# Antibody variants against AF_2093

The target is the uncharacterized protein AF_2093 from Archaeoglobus fulgidus: MDVEIVEELSKMLAGRKAVTEEEIRRKAIRCALKIMGARLVGIDAELIEDVTCSLIDCPITLKSLHFSEKVKIGDVLFYHPHVIKPEKEDFEQAYFEYKQSKKFLDAFDIMREVTDRFFEGYEAEGRYMRKYTKDGRNYYAFFSTIDDTFEDVDIHLRMVDEVDGDYVVIVPTENELNPFLKFFKQYSEDAKRAGLKIWVVNPDEKTIDPFIGYPKDFRLLKGFKN

The starting antibody Fv, with heavy (HC) and light (LC) chains each numbered sequentially: VH: EVQLVESGGGLVKPGGSLRLSCAASGFTFRGYWMSWVRQAPGKGLEWVGRIKTKEDGGTTDYAAPVKGRFTISRDDSKNTLYLQMNSLKTEDTAVYYCTRSDYLHKGWPLDYWGQGTLVTVSS VL: DIVMTQSPDSLAVSLGERATINCKSSQSVLYSSDEQNYLAWYQQKPGQPPKLLMYWASQLVKGVPDRFSGSGSGAEFTLTISSLQAEDVAIYYCQQYYSTYTFGGGTKVEIK

Structure prediction before any mutation:
Amino acid sequence: MDVEIVEELSKMLAGRKAVTEEEIRRKAIRCALKIMGARLVGIDAELIEDVTCSLIDCPITLKSLHFSEKVKIGDVLFYHPHVIKPEKEDFEQAYFEYKQSKKFLDAFDIMREVTDRFFEGYEAEGRYMRKYTKDGRNYYAFFSTIDDTFEDVDIHLRMVDEVDGDYVVIVPTENELNPFLKFFKQYSEDAKRAGLKIWVVNPDEKTIDPFIGYPKDFRLLKGFKN
Amino acid sequence: EVQLVESGGGLVKPGGSLRLSCAASGFTFRGYWMSWVRQAPGKGLEWVGRIKTKEDGGTTDYAAPVKGRFTISRDDSKNTLYLQMNSLKTEDTAVYYCTRSDYLHKGWPLDYWGQGTLVTVSS
Amino acid sequence: DIVMTQSPDSLAVSLGERATINCKSSQSVLYSSDEQNYLAWYQQKPGQPPKLLMYWASQLVKGVPDRFSGSGSGAEFTLTISSLQAEDVAIYYCQQYYSTYTFGGGTKVEIK
């Protein structure tokens, strides 16, 4: 399990000369979804920590990348492979990914709080894939960004059929509408046809709104506040 | 290739106003802090001010000689940096450079410079 | 503001000889978090905009010849051109970027 996720994450980070722990963690969550699907609910918090640490400390497979060296620039800690000397452009790429990853990770607790409130009265289980259960009805919420969801759309489409219940991707608002428009233009038809739901949390206003798809249970519609 | 092209320079009387523009290309403009630096004829470099990205709050900082008279703004949809100069003085006569700060962390060194545009403040 | 003082104002050096430029800041530009000096050096040739030569006091920008080197820490810094070439005739500026930006007064380097 961990070996497969570490190997998939290593493929995702191939060619990178500098990364941050935050980027590794964000991408580990995506790789864990790809490999484990709905099983992620039961074990995701400890698994993500173990996978993240394995890329920084000691590789657990011959195919794993190992970012064993550290360098701090300003207030940001970067990691790089032992024999690789990153250049300024490598740190620029890593910093861009760091900013995206930090934005997601900082918004995560708020997204979970808002989503828990939306599903008030449901029993909740899991961290990055959170299962909400009431009256035999299940909702599986996966927390991501709209840009990552665009890249992972095939995985999310598969998840709609894989879970026992409804599947929804929860994403934070962005500074610009362009990522949402890009997703809508390219994938809205496929998402609607498959039953994939994507809901948007505004972390500042603590609101949740449908971007793609509504819950089947009409009683939940009151939880959306425009 | 990173390119910064200033425009809007010219002759203006003391007390007048002028707006400079800087067209940026070859990089993701909205992700970088931007600065203006000026150089009076035969003199050294003087930082004028800076504007942060929207993600970092969109705030500005100015050198003391221009604070209250100059305003920096940006339009990320047009990849353009602006400098609005009001209440111009003869000592504001200079070549004005548009400069890019690095994407890395706060206040990185000014790594790319435009060719500059001349502002002459004379009666 | 952090005041930057360069010396000398002007320097004449024979081709192939060493040129040394000094820069002093009114307060330390060493950032404790990353232990880097937030000092940059720029080269400006006649009729051209400045070009960044190095940052963190001593880290050369890609493509800058290795005859350029930087040293110093805290509040005192030195730019050295180990063997002056004709194309190195320019004005050199130090700049702190620890707290906004301020430039030194410049040092004009000429061939003797």

All structures and outcomes here are computed rather than measured, so they are plausible but untested predictions.

## 1. LC S33D

LC S33, in CDR-L1, hydrogen-bonds to target K72 and D75 and to the backbone of G74. With aspartate in its place, predicted binding is weaker, and the starting design remains the incumbent, the best design so far.

The variant has no reliable modelled pose. A likely problem is the negative charge introduced beside target D75, which is also negative.

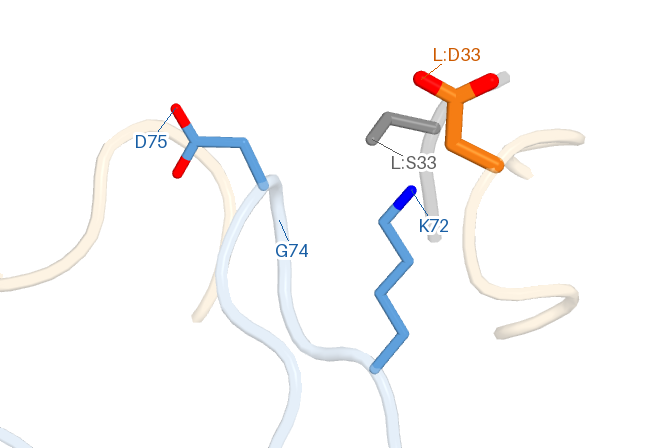
LC S33D, with the old side chain in gray, the new one in orange, and target K72, G74 and D75 in blue. These views use one predicted model apiece and draw its polar contacts as dashes; only those that persist from model to model count as bonds in the text.

## 2. HC L104Y

HC L104, in CDR-H3, rests against Y95 on a target helix. Predicted affinity falls when it becomes tyrosine, so leucine stays.

The new contacts are too uncertain to describe. One possibility is that tyrosine's hydroxyl, which is costly to bury without a hydrogen-bond partner, suits this spot poorly.

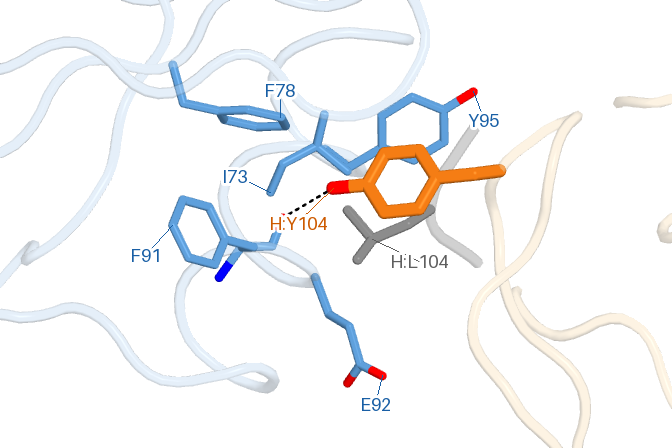
HC L104Y with target I73, F78, F91, E92 and Y95.

## 3. HC D102Y

HC D102, also in CDR-H3, makes no consistent contact with the target. The tyrosine variant is a better predicted binder and becomes the incumbent.

HC Y102 lies against target E92 and Y95. The mutation probably helps by replacing a negative charge near E92 with a broad ring that can cover the helix surface. Elsewhere, HC E55 gains a salt bridge to target K99, HC L104 reaches target F78, and HC W108 hydrogen-bonds to target E92, although CDR-L1 loses some contacts with target G74 and D75.

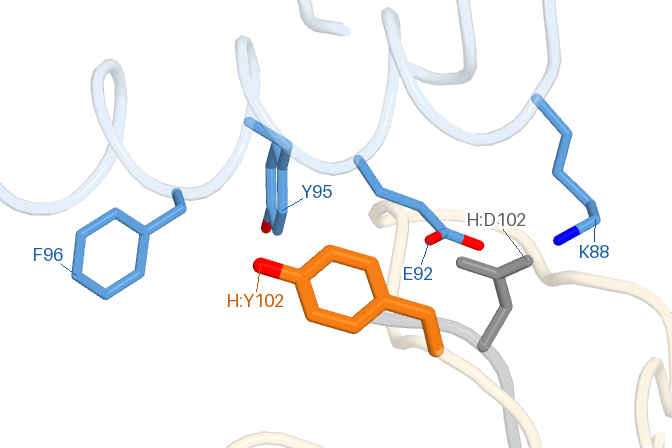
HC D102Y with target K88, E92, Y95 and F96.

## 4. LC Y38L

LC Y38, in CDR-L1, only grazes target I73 and G74. Leucine here is predicted to destabilize the complex severely, and the incumbent stands.

No dependable pose emerges, and the light original contacts do not explain so large a loss. The aromatic ring may support the neighbouring binder loops in a way leucine cannot.

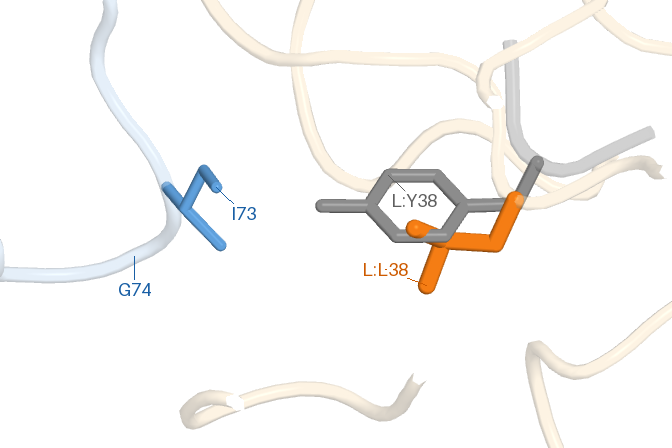
LC Y38L with target I73 and G74.

## 5. LC V61M

LC V61, in CDR-L2, has no steady partner on the target. With methionine, predicted binding is probably weaker, and the mutation is not carried forward.

LC M61 reaches target K88, but HC W108 loses its packing against target E92, and LC S33 its hydrogen bond to target D75. Methionine offers nothing to lysine's charge, so the added contact may be too modest to offset these losses.

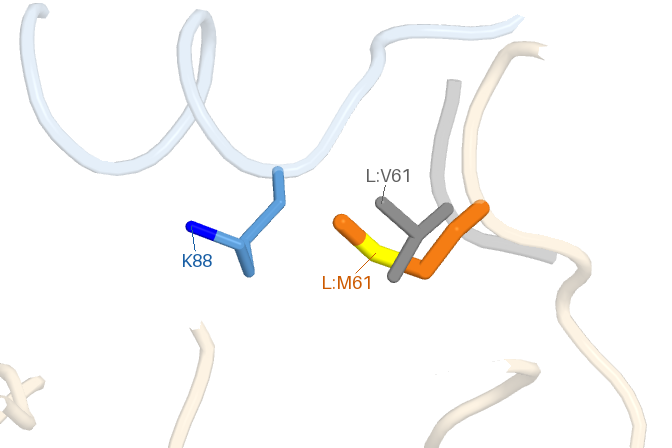
LC V61M with target K88.

## 6. HC P109L

HC P109, in CDR-H3, makes only glancing contact with target K88. Predicted affinity falls sharply with leucine, so proline is retained.

The variant cannot be placed on the target with confidence. Because proline restricts the backbone, its likely role is to shape the loop and position HC W108 and HC D111, which both engage the target.

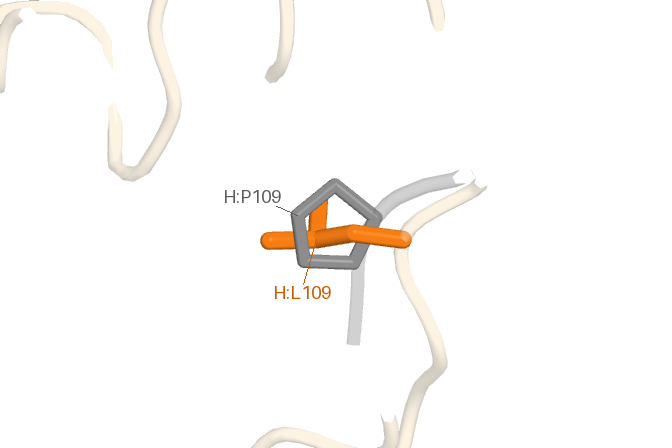
HC P109L, with the previous binder superimposed on the new pose.

## 7. HC L104Y

In the incumbent, which now carries HC Y102, HC L104 nestles among target I73, F78, F91 and Y95. Tyrosine in this setting is predicted to be highly damaging, and the incumbent is unchanged.

Again there is no trustworthy pose. The leucine's partners form a largely hydrophobic patch where target strands meet a helix, which supports the idea that a polar hydroxyl is unwelcome here.

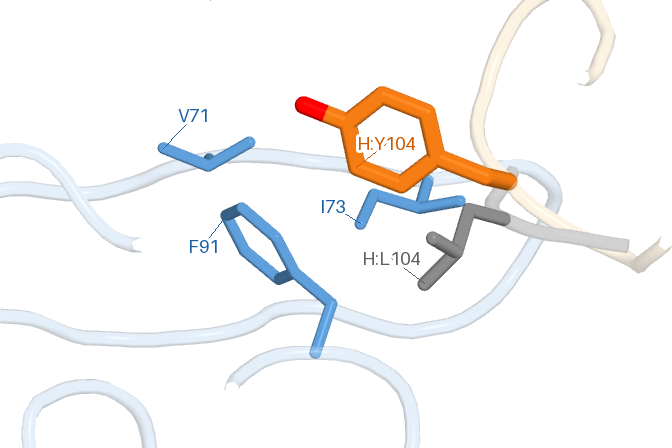
HC L104Y with target V71, I73 and F91, the previous binder superimposed on the new pose.

## 8. HC Y103V

HC Y103, in CDR-H3, brushes target Y95. Valine is predicted to be tolerated, with essentially no change, and the incumbent keeps its tyrosine.

HC V103 sits against target Y95. HC K54 gains a hydrogen bond to the backbone of target N175, while HC D76 approaches the like-charged target E176. A smaller nonpolar side chain apparently serves about as well as the ring at this position.

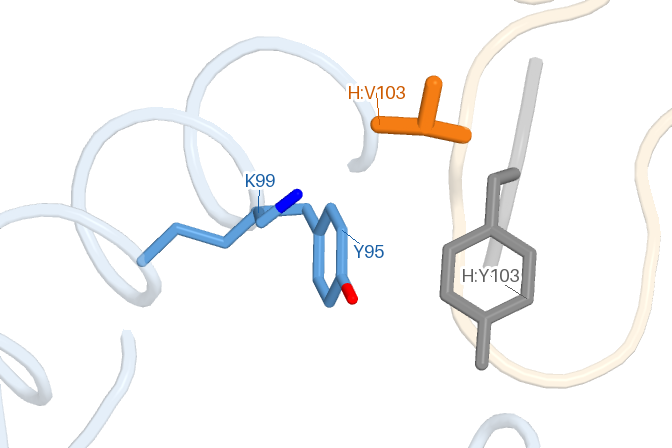
HC Y103V with target Y95 and K99.

## 9. LC V61E

LC V61, still without a steady target contact, now becomes glutamate. Predicted binding is stronger, and this variant takes over as the incumbent, with HC Y102 retained.

LC E61 forms a salt bridge with target K88, and the positive HC R100 is no longer close to that lysine. These gains seem to outweigh having both LC E61 and HC D111 near the negative target E89. Since methionine also reaches K88 without apparent benefit, the complementary charge is probably what matters.

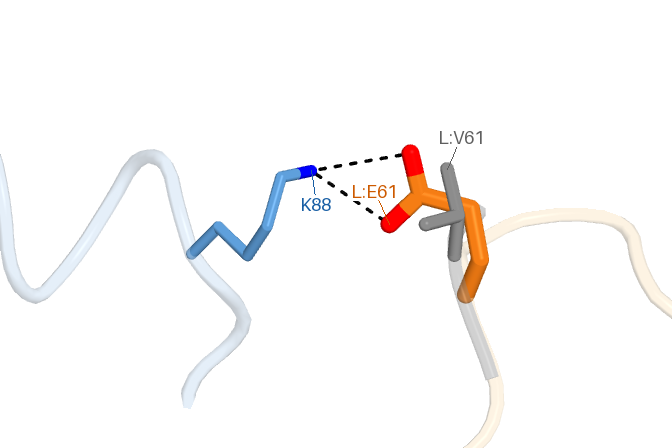
LC V61E with target K88.

## 10. LC E61K

LC E61 pairs with target K88 and lies near target E89, and lysine reverses its charge. The variant is a far poorer predicted binder, so glutamate stays.

No reliable structure shows where the new lysine goes. It presumably turns attraction to target K88 into repulsion, which suggests that K88 governs this position's charge preference more than E89 does.

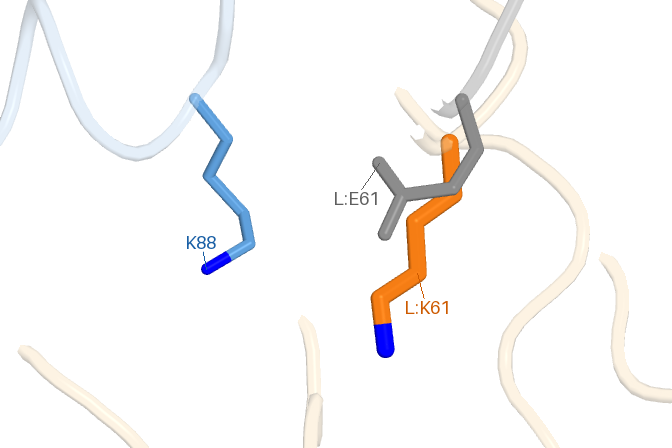
LC E61K with target K88.

## 11. HC D111W

HC D111, in CDR-H3, lies against target K88 and forms a salt bridge with it, while sitting near the acidic target E89 and E92. Tryptophan is predicted to destabilize the complex greatly and is not kept.

The resulting pose is uncertain. Any relief from the nearby acids is probably outweighed by the loss of the salt bridge, the difficulty of fitting a bulky indole, or both.

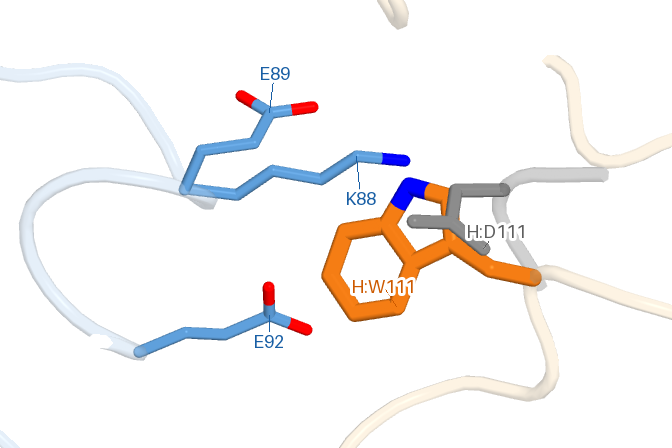
HC D111W with target K88, E89 and E92.

## 12. HC L104F

HC L104, in contact with target I73, F78, F91 and Y95, is changed to phenylalanine. Predicted affinity rises substantially, and the mutation joins HC D102Y and LC V61E in a new incumbent.

HC F104 presses against target I73, G74 and Y95, no longer meeting F78 or F91. Beside it, HC Y103 settles onto target Y95, and HC H105 gives up packing on target V76 and Y95 while gaining a hydrogen bond to target D75. The flat nonpolar ring may seat the whole loop more favorably. As phenylalanine is tyrosine without the hydroxyl, that group is a likelier cause of tyrosine's losses than ring size, although the variants have different backgrounds.

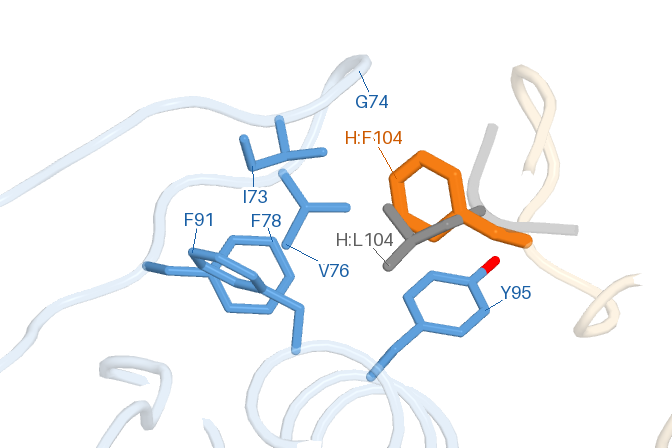
HC L104F with target I73, G74, V76, F78, F91 and Y95.

## 13. LC Y55N

LC Y55, a framework residue, lies along target K88 and hydrogen-bonds to its backbone. With asparagine, predicted binding is much weaker, and the incumbent holds.

LC N55 scarcely reaches target K88. Packing is also lost between LC W56 and target F91, LC Q36 and target I73, and HC F104 and target G74. Gains elsewhere, including a salt bridge from HC D56 to target K99, do not compensate. Asparagine can form hydrogen bonds, but it appears too short to replace tyrosine's reach and surface.

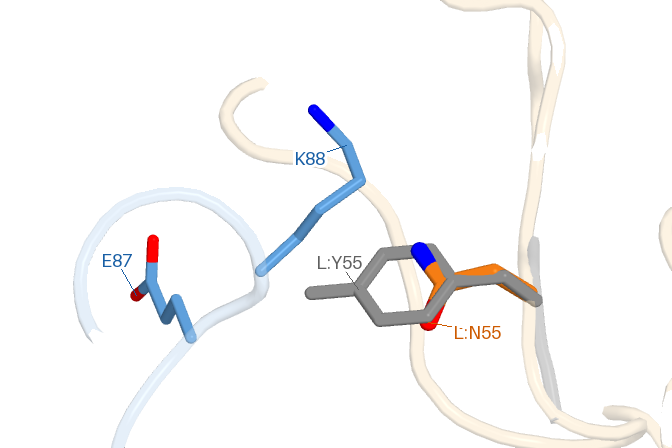
LC Y55N with target E87 and K88.

## 14. LC S33R

In the incumbent, LC S33 hydrogen-bonds to target K72 and D75. Arginine makes a poorer predicted binder, so serine remains.

LC R33 forms a salt bridge with target D75, but the bond to target K72 disappears. LC Y31 also loses its packing on target D75, and LC K62 its salt bridge to target E87. Since both aspartate and arginine lower predicted affinity, a small neutral hydroxyl seems better suited to serving two oppositely charged partners.

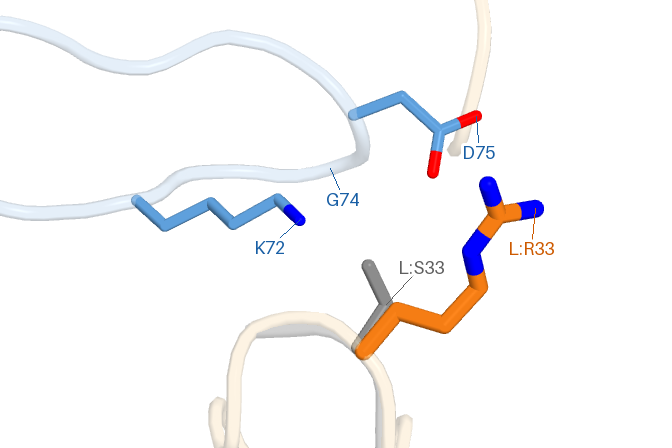
LC S33R with target K72, G74 and D75.

## The overall design and the target's preferences

The best design is variant 12, which carries HC D102Y/L104F and LC V61E. It is a far better predicted binder than the start, and its interface is modelled with confidence.

Its sequence is: VH: EVQLVESGGGLVKPGGSLRLSCAASGFTFRGYWMSWVRQAPGKGLEWVGRIKTKEDGGTTDYAAPVKGRFTISRDDSKNTLYLQMNSLKTEDTAVYYCTRSYYFHKGWPLDYWGQGTLVTVSS VL: DIVMTQSPDSLAVSLGERATINCKSSQSVLYSSDEQNYLAWYQQKPGQPPKLLMYWASQLEKGVPDRFSGSGSGAEFTLTISSLQAEDVAIYYCQQYYSTYTFGGGTKVEIK

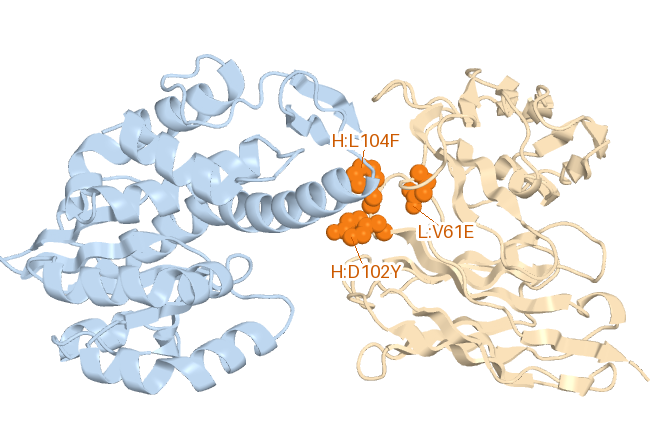
The whole final complex, with the target in pale blue, the binder in pale orange, and the side chains of HC D102Y/L104F and LC V61E as orange spheres.

On the target surface spanning I73, E92 and Y95, the predictions favor aromatic residues from CDR-H3: HC Y102 against the helix, the nonpolar HC F104 against I73 and Y95, and HC W108 alongside. HC position 103 is less demanding and accepts tyrosine or valine.

Around target K88, they favor negative charge from HC D111 and LC E61, together with the ring and hydroxyl of LC Y55. At target K72 and D75, they favor a small, neutral hydrogen-bonding residue such as LC S33.

The predictions argue against tyrosine at HC 104, a charge of either sign at LC 33, a positive charge at LC 61, a bulky neutral residue at HC 111 and a short one at LC 55. They also favor keeping LC Y38 and HC P109, which appear to matter more than their modest target contacts suggest.